User: A cysteine on a strand, close to two helices, marks this site on a target called Nonstructural protein.

The target sequence is: MKIFIVKDKLSNTPAGVPFFSPARESAVRDCLVQFKGHENTLNQFDLYEIGEYDAVEGRIISSDFSLICNLTQGQDLINNKLGLSRN

The starting antibody Fv is: VH: EVQLLESGGGLVQPGGSLRLSCAASGFTFGKHSMSWVRQAPGKGLEWVSSIERGEGDTYYADSVKGRFTISRDNSKNTLYLQMNSLRAEDTAVYYCARDVDFDPFFFDGMDVWGQGTTVTVSS VL: QAVLTQPASLSASPGASASLTCTLRSGFSVGSYFIYWYQQKPGSPPQYLLRYFNEYFKQQGSGVPSRFSGSKDASANAGILLISGLQSEDEADYYCMIAYDNAAVFGGGTKLTVL

A model of the two together, with the target as the first chain:
Amino acid sequence: MKIFIVKDKLSNTPAGVPFFSPARESAVRDCLVQFKGHENTLNQFDLYEIGEYDAVEGRIISSDFSLICNLTQGQDLINNKLGLSRN
Amino acid sequence: EVQLLESGGGLVQPGGSLRLSCAASGFTFGKHSMSWVRQAPGKGLEWVSSIERGEGDTYYADSVKGRFTISRDNSKNTLYLQMNSLRAEDTAVYYCARDVDFDPFFFDGMDVWGQGTTVTVSS
Amino acid sequence: QAVLTQPASLSASPGASASLTCTLRSGFSVGSYFIYWYQQKPGSPPQYLLRYFNEYFKQQGSGVPSRFSGSKDASANAGILLISGLQSEDEADYYCMIAYDNAAVFGGGTKLTVL
Repeated sequence: MKIFIVKDKLSNTPAGVPFFSPARESAVRDCLVQFKGHENTLNQFDLYEIGEYDAVEGRIISSDFSLICNLTQGQDLINNKLGLSRN
Repeated sequence: EVQLLESGGGLVQPGGSLRLSCAASGFTFGKHSMSWVRQAPGKGLEWVSSIERGEGDTYYADSVKGRFTISRDNSKNTLYLQMNSLRAEDTAVYYCARDVDFDPFFFDGMDVWGQGTTVTVSS
Repeated sequence: QAVLTQPASLSASPGASASLTCTLRSGFSVGSYFIYWYQQKPGSPPQYLLRYFNEYFKQQGSGVPSRFSGSKDASANAGILLISGLQSEDEADYYCMIAYDNAAVFGGGTKLTVL
């Protein structure tokens, strides 16, 4: 499991709590659900990967904040996919 | 070993019909979206049609809408392309292609291709 | 006007690098799309090489050497396939593709010659 956080670009502060997701792509989808109805604000937020959970060792491994994408790019990534296996 | 094998190509007159088949093996066919891509002699690749996994939605290039029908039989691991009202410009090698992995979150493009089957539309 | 434009041909020497471009039409932003790349040798079907959206959303095809890589040039509105350490076996046609409006759209292809 990977660990993610959304940051507000203007304040450079967290826009919520860290969350788990199995992959970067699912993290994008999951955080975009929280912006349904507020899509005009997506460009103000960035998604970061900040660590992972090692289920075999039972520990959290933190990393530096890695900018995955801006949420406008995240929406583009979801929208402009080959429309073939999106369930 | 993942394999795709097209068949059903041949010579047909304009206005005629032809049905292509693509036999799939080495993977869980029903979990993959599938596509047909064609290549006219000496020309580039042209996407023709796609069908989503399961009994999913179908999509067509404008050049074939209303004339071609993509379908699949998941119990037989077979993809089909029914081609009606054929025209000279439909002359091409037709490839069957699989989308990579059915990660429910993401698509990988057409990662496995068959050898192609040749369709010639000529008087 | 074609959605994706590729130069018809490109030549490079063995051991050098080749940079193949895939330019999106006005109205399409390269930053909004995965750019998929395919190699086709004469008499063979296309073979998937890689896809690139950014450094965090990219994938190398199975068995594709790491000397093949994707990138983007935002100022040129183009996807780029970089092939380093060119070998004679890299001589082929190269196609880019994007997914748009539930369709796949291919570029016209670039014939790479290794002299």

How do they meet?

Reply: Every structure and binding change here is computed from modelled interfaces, not measured. Numbering runs sequentially along each chain. Light-chain Phe57 nestles among target Cys69, Ile68, Arg24, Glu25, Val28 and Leu77, while heavy-chain Phe105, Phe106 and Phe107 lie against the helices.

User: If heavy-chain phenylalanine 106 to leucine is paired with light-chain tyrosine 56 to glycine, does the binder lose grip?

Reply: No, its predicted grip tightens, making this the current lead. Heavy-chain Leu106 still touches target Glu25 and adds Leu77 and Ile78. Light-chain Gly56 gives up packing against target Arg24, Ser66, Leu67 and Ile68 but keeps its backbone hydrogen bond to Arg24. Neither swap can take sole credit.

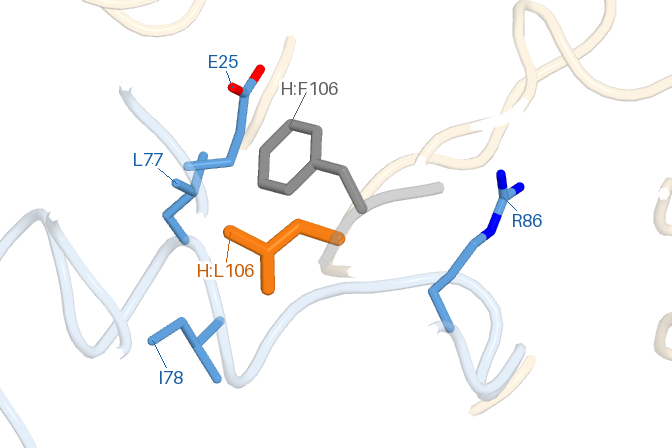
Heavy-chain phenylalanine 106 to leucine, old side chain gray and new orange, with target Glu25, Leu77 and Ile78 in blue. Dashes in these pictures mark polar contacts in a single prediction; a bond that most other predictions lack is treated as absent in the text.

User: Would you expect heavy-chain serine 33 to aspartate to help engagement?

Reply: No, predicted engagement seems unaffected, so serine stays. Contact with target Leu84 gives way to a salt bridge with Arg86, while heavy-chain Asp108 lets go of target Leu82. These changes may cancel.

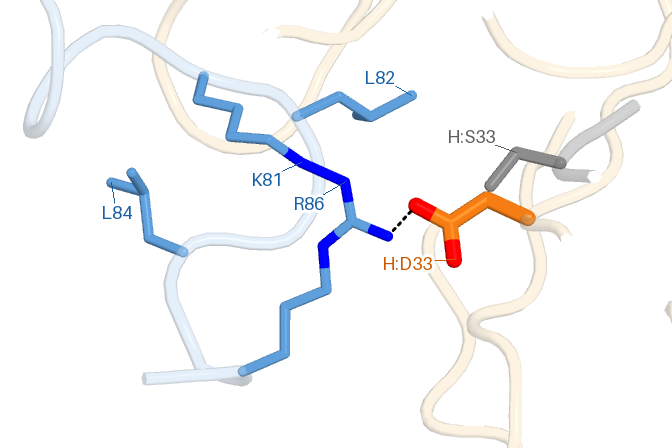
Heavy-chain serine 33 to aspartate, with target Leu84 and Arg86.

User: Tighter or looser after heavy-chain aspartate 101 to glutamate plus light-chain asparagine 54 to histidine?

Reply: Looser, in the prediction, so both are dropped. Neither heavy-chain acid touches the target steadily. Light-chain His54 keeps the hydrogen bond to target Ile68's backbone and adds packing there, but light-chain Phe57 loses target Cys69. The new ring may disturb its neighbour, though the swaps' effects are inseparable.

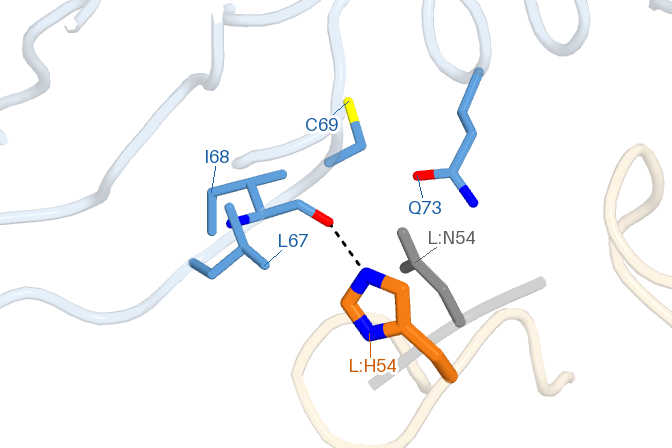
Light-chain asparagine 54 to histidine, with target Ile68 and Cys69.

User: Does a variant with heavy-chain phenylalanine 105 to lysine and leucine 106 to phenylalanine hold on more tightly?

Reply: Seemingly not; its modelled grip stays similar, and neither is kept. Lys105 trades packing against target Ser26 and Arg29 for a hydrogen bond to Asn87's backbone. Phe106 keeps target Ile78 but exchanges Glu25 and Leu77 for Lys81. Leucine therefore looks dispensable here.

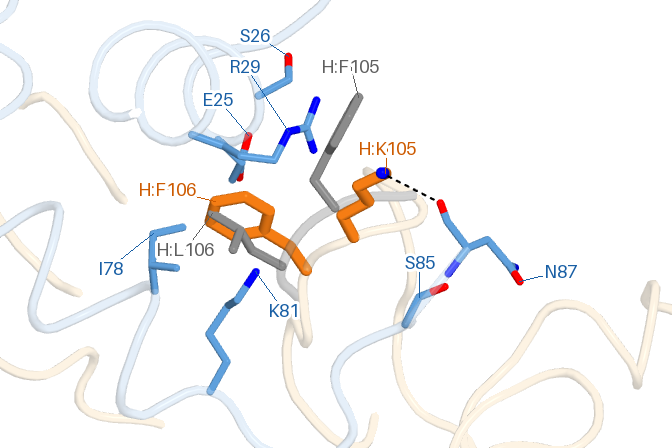
Heavy-chain phenylalanine 105 to lysine and leucine 106 to phenylalanine, with target Arg29, Ile78, Lys81 and Asn87.

User: Would light-chain glycine 56 to arginine cost any grip?

Reply: Yes, the computed grip loosens, so glycine stays. Arginine touches target Arg24 and Ile68 and hydrogen-bonds to Ser66, but loses the backbone bond to Arg24 and puts a positive charge beside it. Those costs probably outweigh the gains.

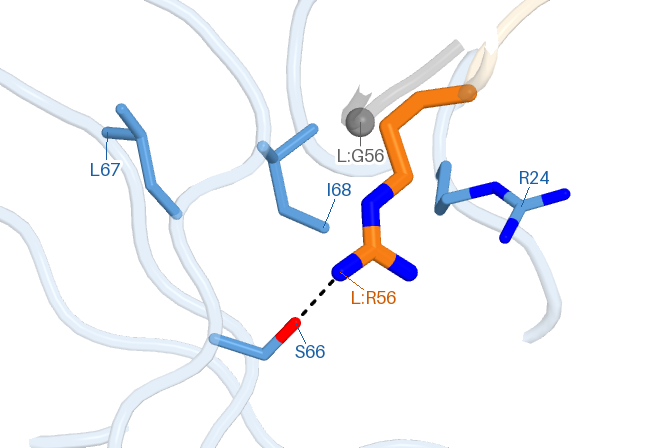
Light-chain glycine 56 to arginine, with target Arg24, Ser66 and Ile68.

User: Should light-chain phenylalanine 57 to leucine help?

Reply: Yes, it is predicted to help, and it joins the current lead. Leucine keeps target Arg24, Glu25, Ile68 and Cys69 but loses Val28 and Leu77, and heavy-chain Asp108 leaves target Lys81 and Leu82. These losses do not explain the improvement.

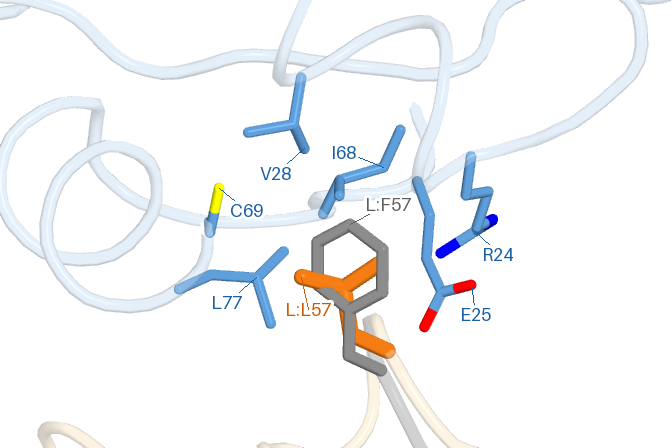
Light-chain phenylalanine 57 to leucine, with target Arg24, Glu25, Ile68 and Cys69.

User: Tighter or looser after light-chain tyrosine 33 to serine?

Reply: Neither, really, by the prediction, so tyrosine remains. The ring's contact with target Asn80 disappears, as does light-chain Ser32's hydrogen bond to target Asp76. Light-chain Tyr100, Asp101 and Asn102 may compensate by reaching target Asn80, Gly83 and Lys81, respectively.

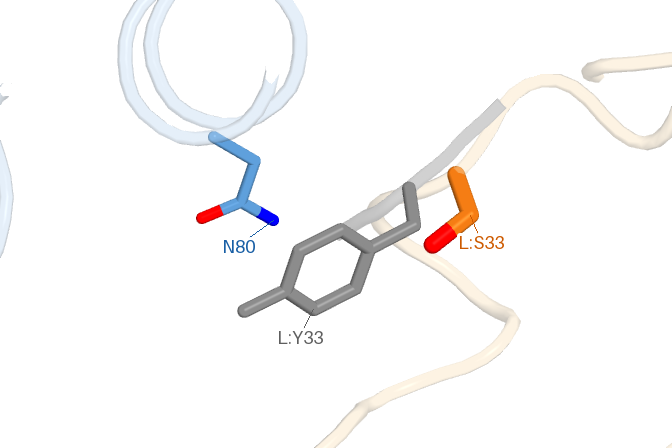
Light-chain tyrosine 33 to serine, with target Asn80.

User: Does the heavy-chain phenylalanine 105 to leucine variant hold more tightly?

Reply: Seemingly not; the expected grip is similar, and phenylalanine stays. The ring rests against target Arg29, whereas leucine only grazes Pro22 as the binder repositions. That packing appears nonessential.

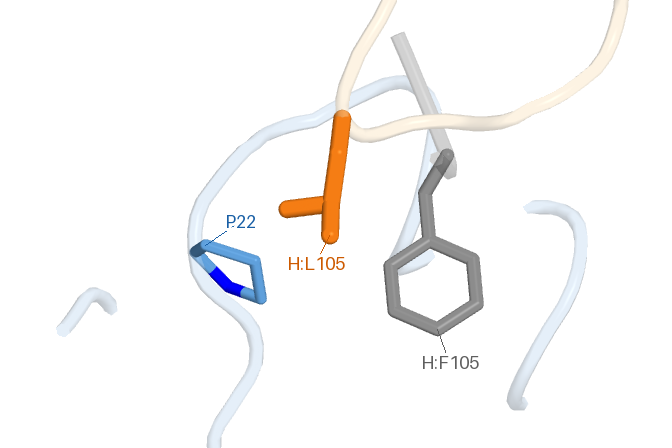
Heavy-chain phenylalanine 105 to leucine, with target Pro22 and the old binder overlaid on the new pose.

User: Would light-chain phenylalanine 34 to alanine with light-chain asparagine 102 to histidine lose grip?

Reply: No, predicted grip is about the same, and neither carries forward. Ala34 loses target Glu25 and scarcely reaches Leu77. Where Asn102 brushes target Gly83, histidine hydrogen-bonds with the backbone at Lys81 and Leu82 and leans on Leu82. The binder shifts and gains heavy-chain contacts with target Ile78 and Lys81, perhaps offsetting the missing ring.

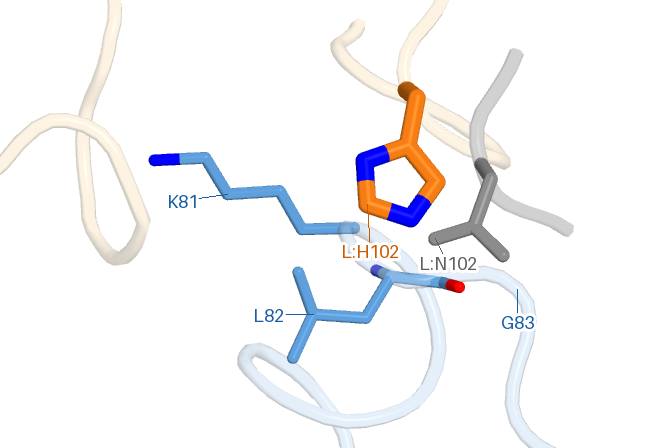
Light-chain asparagine 102 to histidine, with target Lys81, Leu82 and Gly83.

User: Would you expect light-chain serine 32 to arginine to help?

Reply: No, modelled engagement seems unaffected, and the current lead stands. A salt bridge replaces the hydrogen bond to target Asp76, and heavy-chain Asp57 pairs with target Arg86. Such pairs may barely repay the cost of shedding water.

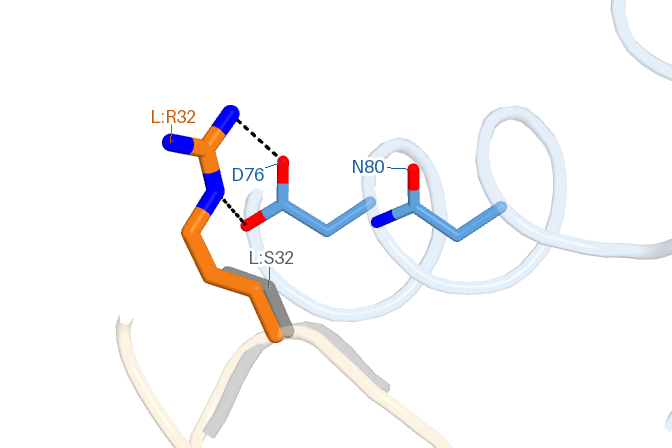
Light-chain serine 32 to arginine, with target Asp76 and Asn80.

User: Tighter or looser after light-chain asparagine 54 to tryptophan?

Reply: Far looser, as predicted, so it is discarded. Asparagine hydrogen-bonds to target Ile68's backbone, but the tryptophan variant cannot be placed reliably. Excess bulk is a plausible but unconfirmed cause.

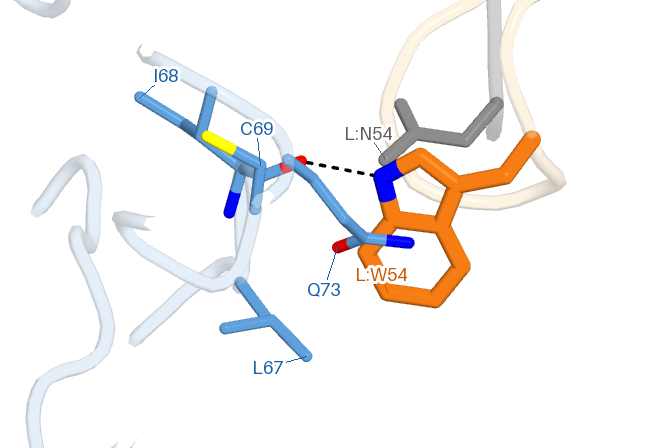
Light-chain asparagine 54 to tryptophan, with target Ile68, Cys69 and Gln73.

User: Does light-chain arginine 51 to tyrosine give a firmer hold?

Reply: Seemingly not; the computed hold is similar, and arginine stays. This framework position trades a salt bridge with target Glu25 for a hydrogen bond and packing. The binder moves, gaining backbone bonds to target Lys81 and losing the hydrogen bond to Asp76, apparently an even exchange.

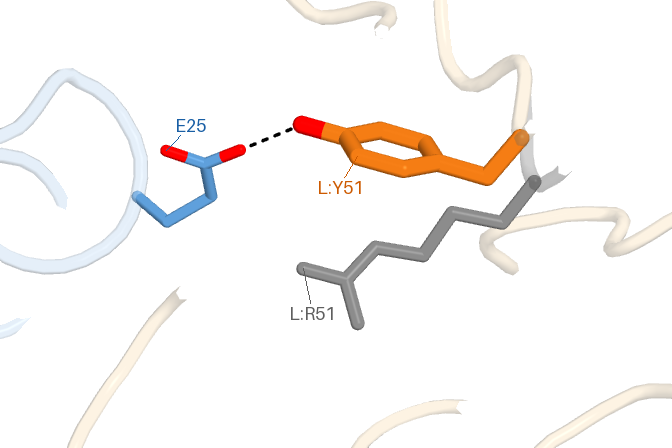
Light-chain arginine 51 to tyrosine, with target Glu25.

User: Would the light-chain leucine 57 to valine variant lose grip?

Reply: Yes, its predicted grip loosens greatly, so leucine stays. Leucine spans target Arg24, Glu25, Ile68 and Cys69, whereas valine yields no trustworthy arrangement. Being shorter and branched near the backbone, it may fail to bridge helix and strand.

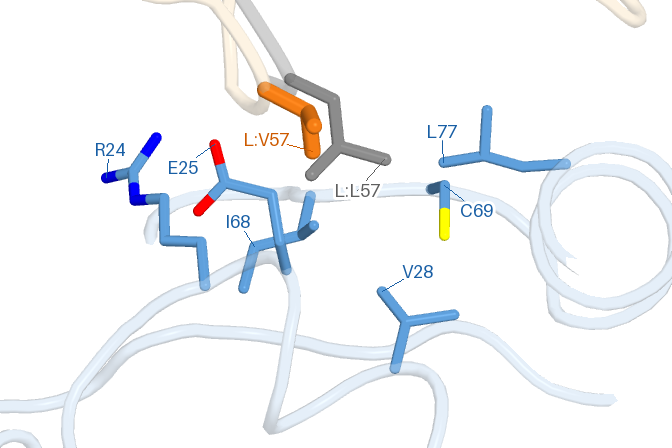
Light-chain leucine 57 to valine, with target Arg24, Glu25, Ile68 and Cys69.

User: Should light-chain phenylalanine 34 to glutamate help engagement?

Reply: Yes, it is expected to help, and it enters the current lead. Glutamate gives up packing against target Glu25, keeps Leu77 and forms a salt bridge with Lys81, which plausibly outweighs repulsion from nearby Glu25. Heavy-chain Glu52 also reaches target Gly83.

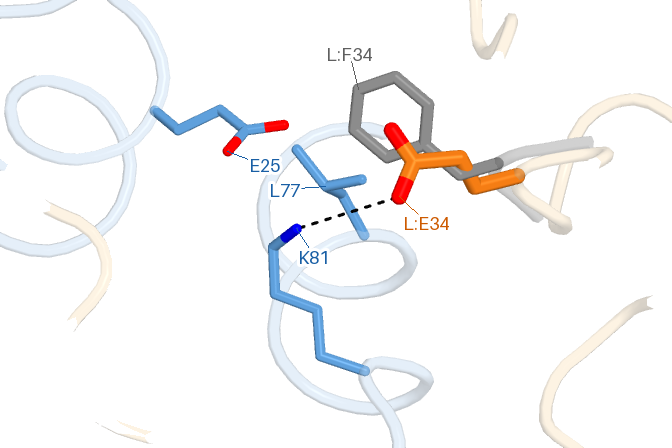
Light-chain phenylalanine 34 to glutamate, with target Glu25, Leu77 and Lys81.

User: Tighter or looser after light-chain serine 32 to lysine plus light-chain asparagine 54 to leucine?

Reply: Tighter, in the prediction, and both carry forward. Lys32 loses serine's hydrogen bonds and only skims target Asp76 and Asn80. Leu54 exchanges the bond to target Ile68 for packing against Cys69 and Gln73. Heavy-chain Glu52 and Tyr59 gain hydrogen bonds to target Arg86's backbone, while some packing at Asn80, Leu82 and Gly83 goes. Leucine may suit the nonpolar cysteine, but its contribution is not isolated.

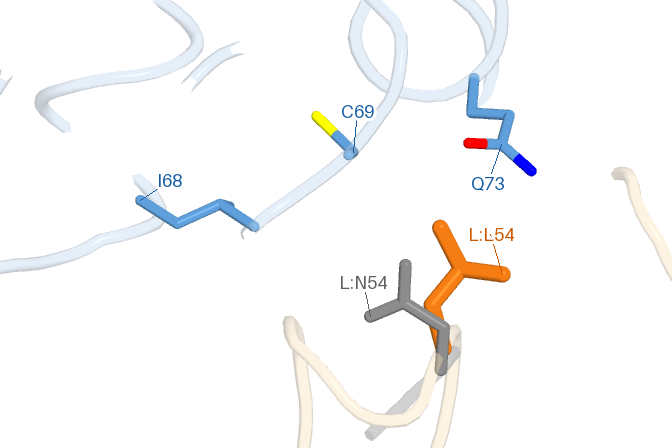
Light-chain asparagine 54 to leucine, with target Ile68, Cys69 and Gln73.

User: Does the light-chain tyrosine 33 to phenylalanine variant hold more tightly?

Reply: Seemingly not; its modelled grip stays similar, and tyrosine remains. Either ring just brushes target Asn80, suggesting the hydroxyl matters little. Heavy-chain Tyr59 loses target Arg86 without evident cost.

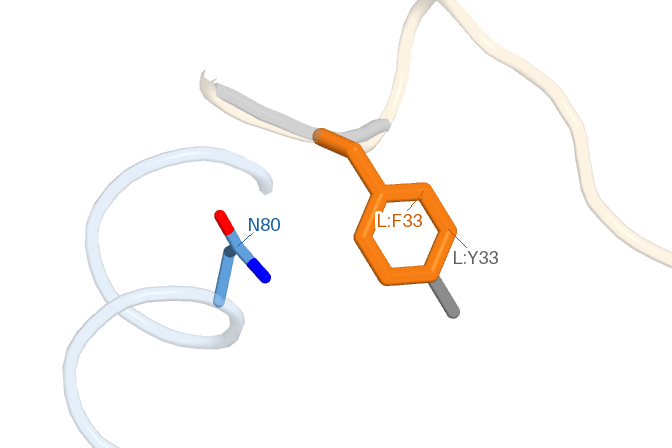
Light-chain tyrosine 33 to phenylalanine, with target Asn80.

User: Which design is best overall?

Reply: The one carrying heavy-chain Leu106 and light-chain Lys32, Glu34, Leu54, Gly56 and Leu57. It is predicted to bind far better than the start, with a confidently modelled interface.

Its sequence is: VH: EVQLLESGGGLVQPGGSLRLSCAASGFTFGKHSMSWVRQAPGKGLEWVSSIERGEGDTYYADSVKGRFTISRDNSKNTLYLQMNSLRAEDTAVYYCARDVDFDPFLFDGMDVWGQGTTVTVSS VL: QAVLTQPASLSASPGASASLTCTLRSGFSVGKYEIYWYQQKPGSPPQYLLRYFLEGLKQQGSGVPSRFSGSKDASANAGILLISGLQSEDEADYYCMIAYDNAAVFGGGTKLTVL

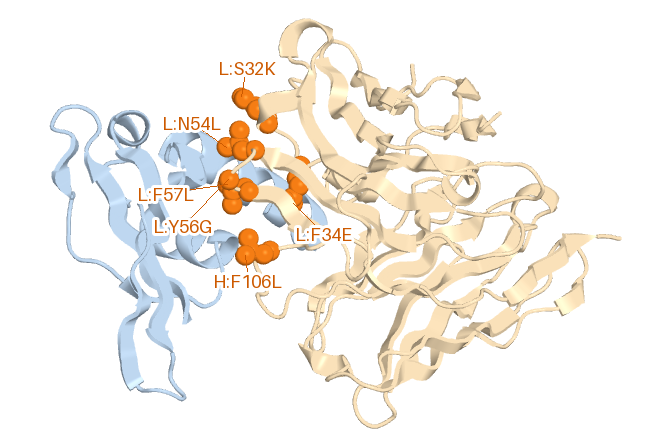
The final complex, target pale blue and binder pale orange, with side chains that differ from the start as orange spheres.

User: What does this target want from a binder?

Reply: The predictions favor leucine at light-chain 57, lodged between target Arg24, Glu25, Ile68 and Cys69, and glutamate at light-chain 34, paired with target Lys81. Single swaps support both. Light-chain Leu54 against target Cys69, light-chain Gly56 with its backbone bonded to target Arg24, and heavy-chain Leu106 against target Glu25 and Lys81 are favored only as parts of pairs.

Around that core, light-chain Arg51 pairs with target Glu25, light-chain Phe53 covers target Leu77, and heavy-chain Asp103 pairs with target Arg29. Heavy-chain Glu52, Tyr59 and Phe107 hold the target's C-terminal stretch. Light-chain 32 and 33 and heavy-chain 105 appear tolerant, and an extra salt bridge does not reliably help.

The predictions argue against valine at light-chain 57, arginine at light-chain 56 beside target Arg24, and tryptophan, or possibly histidine, at light-chain 54.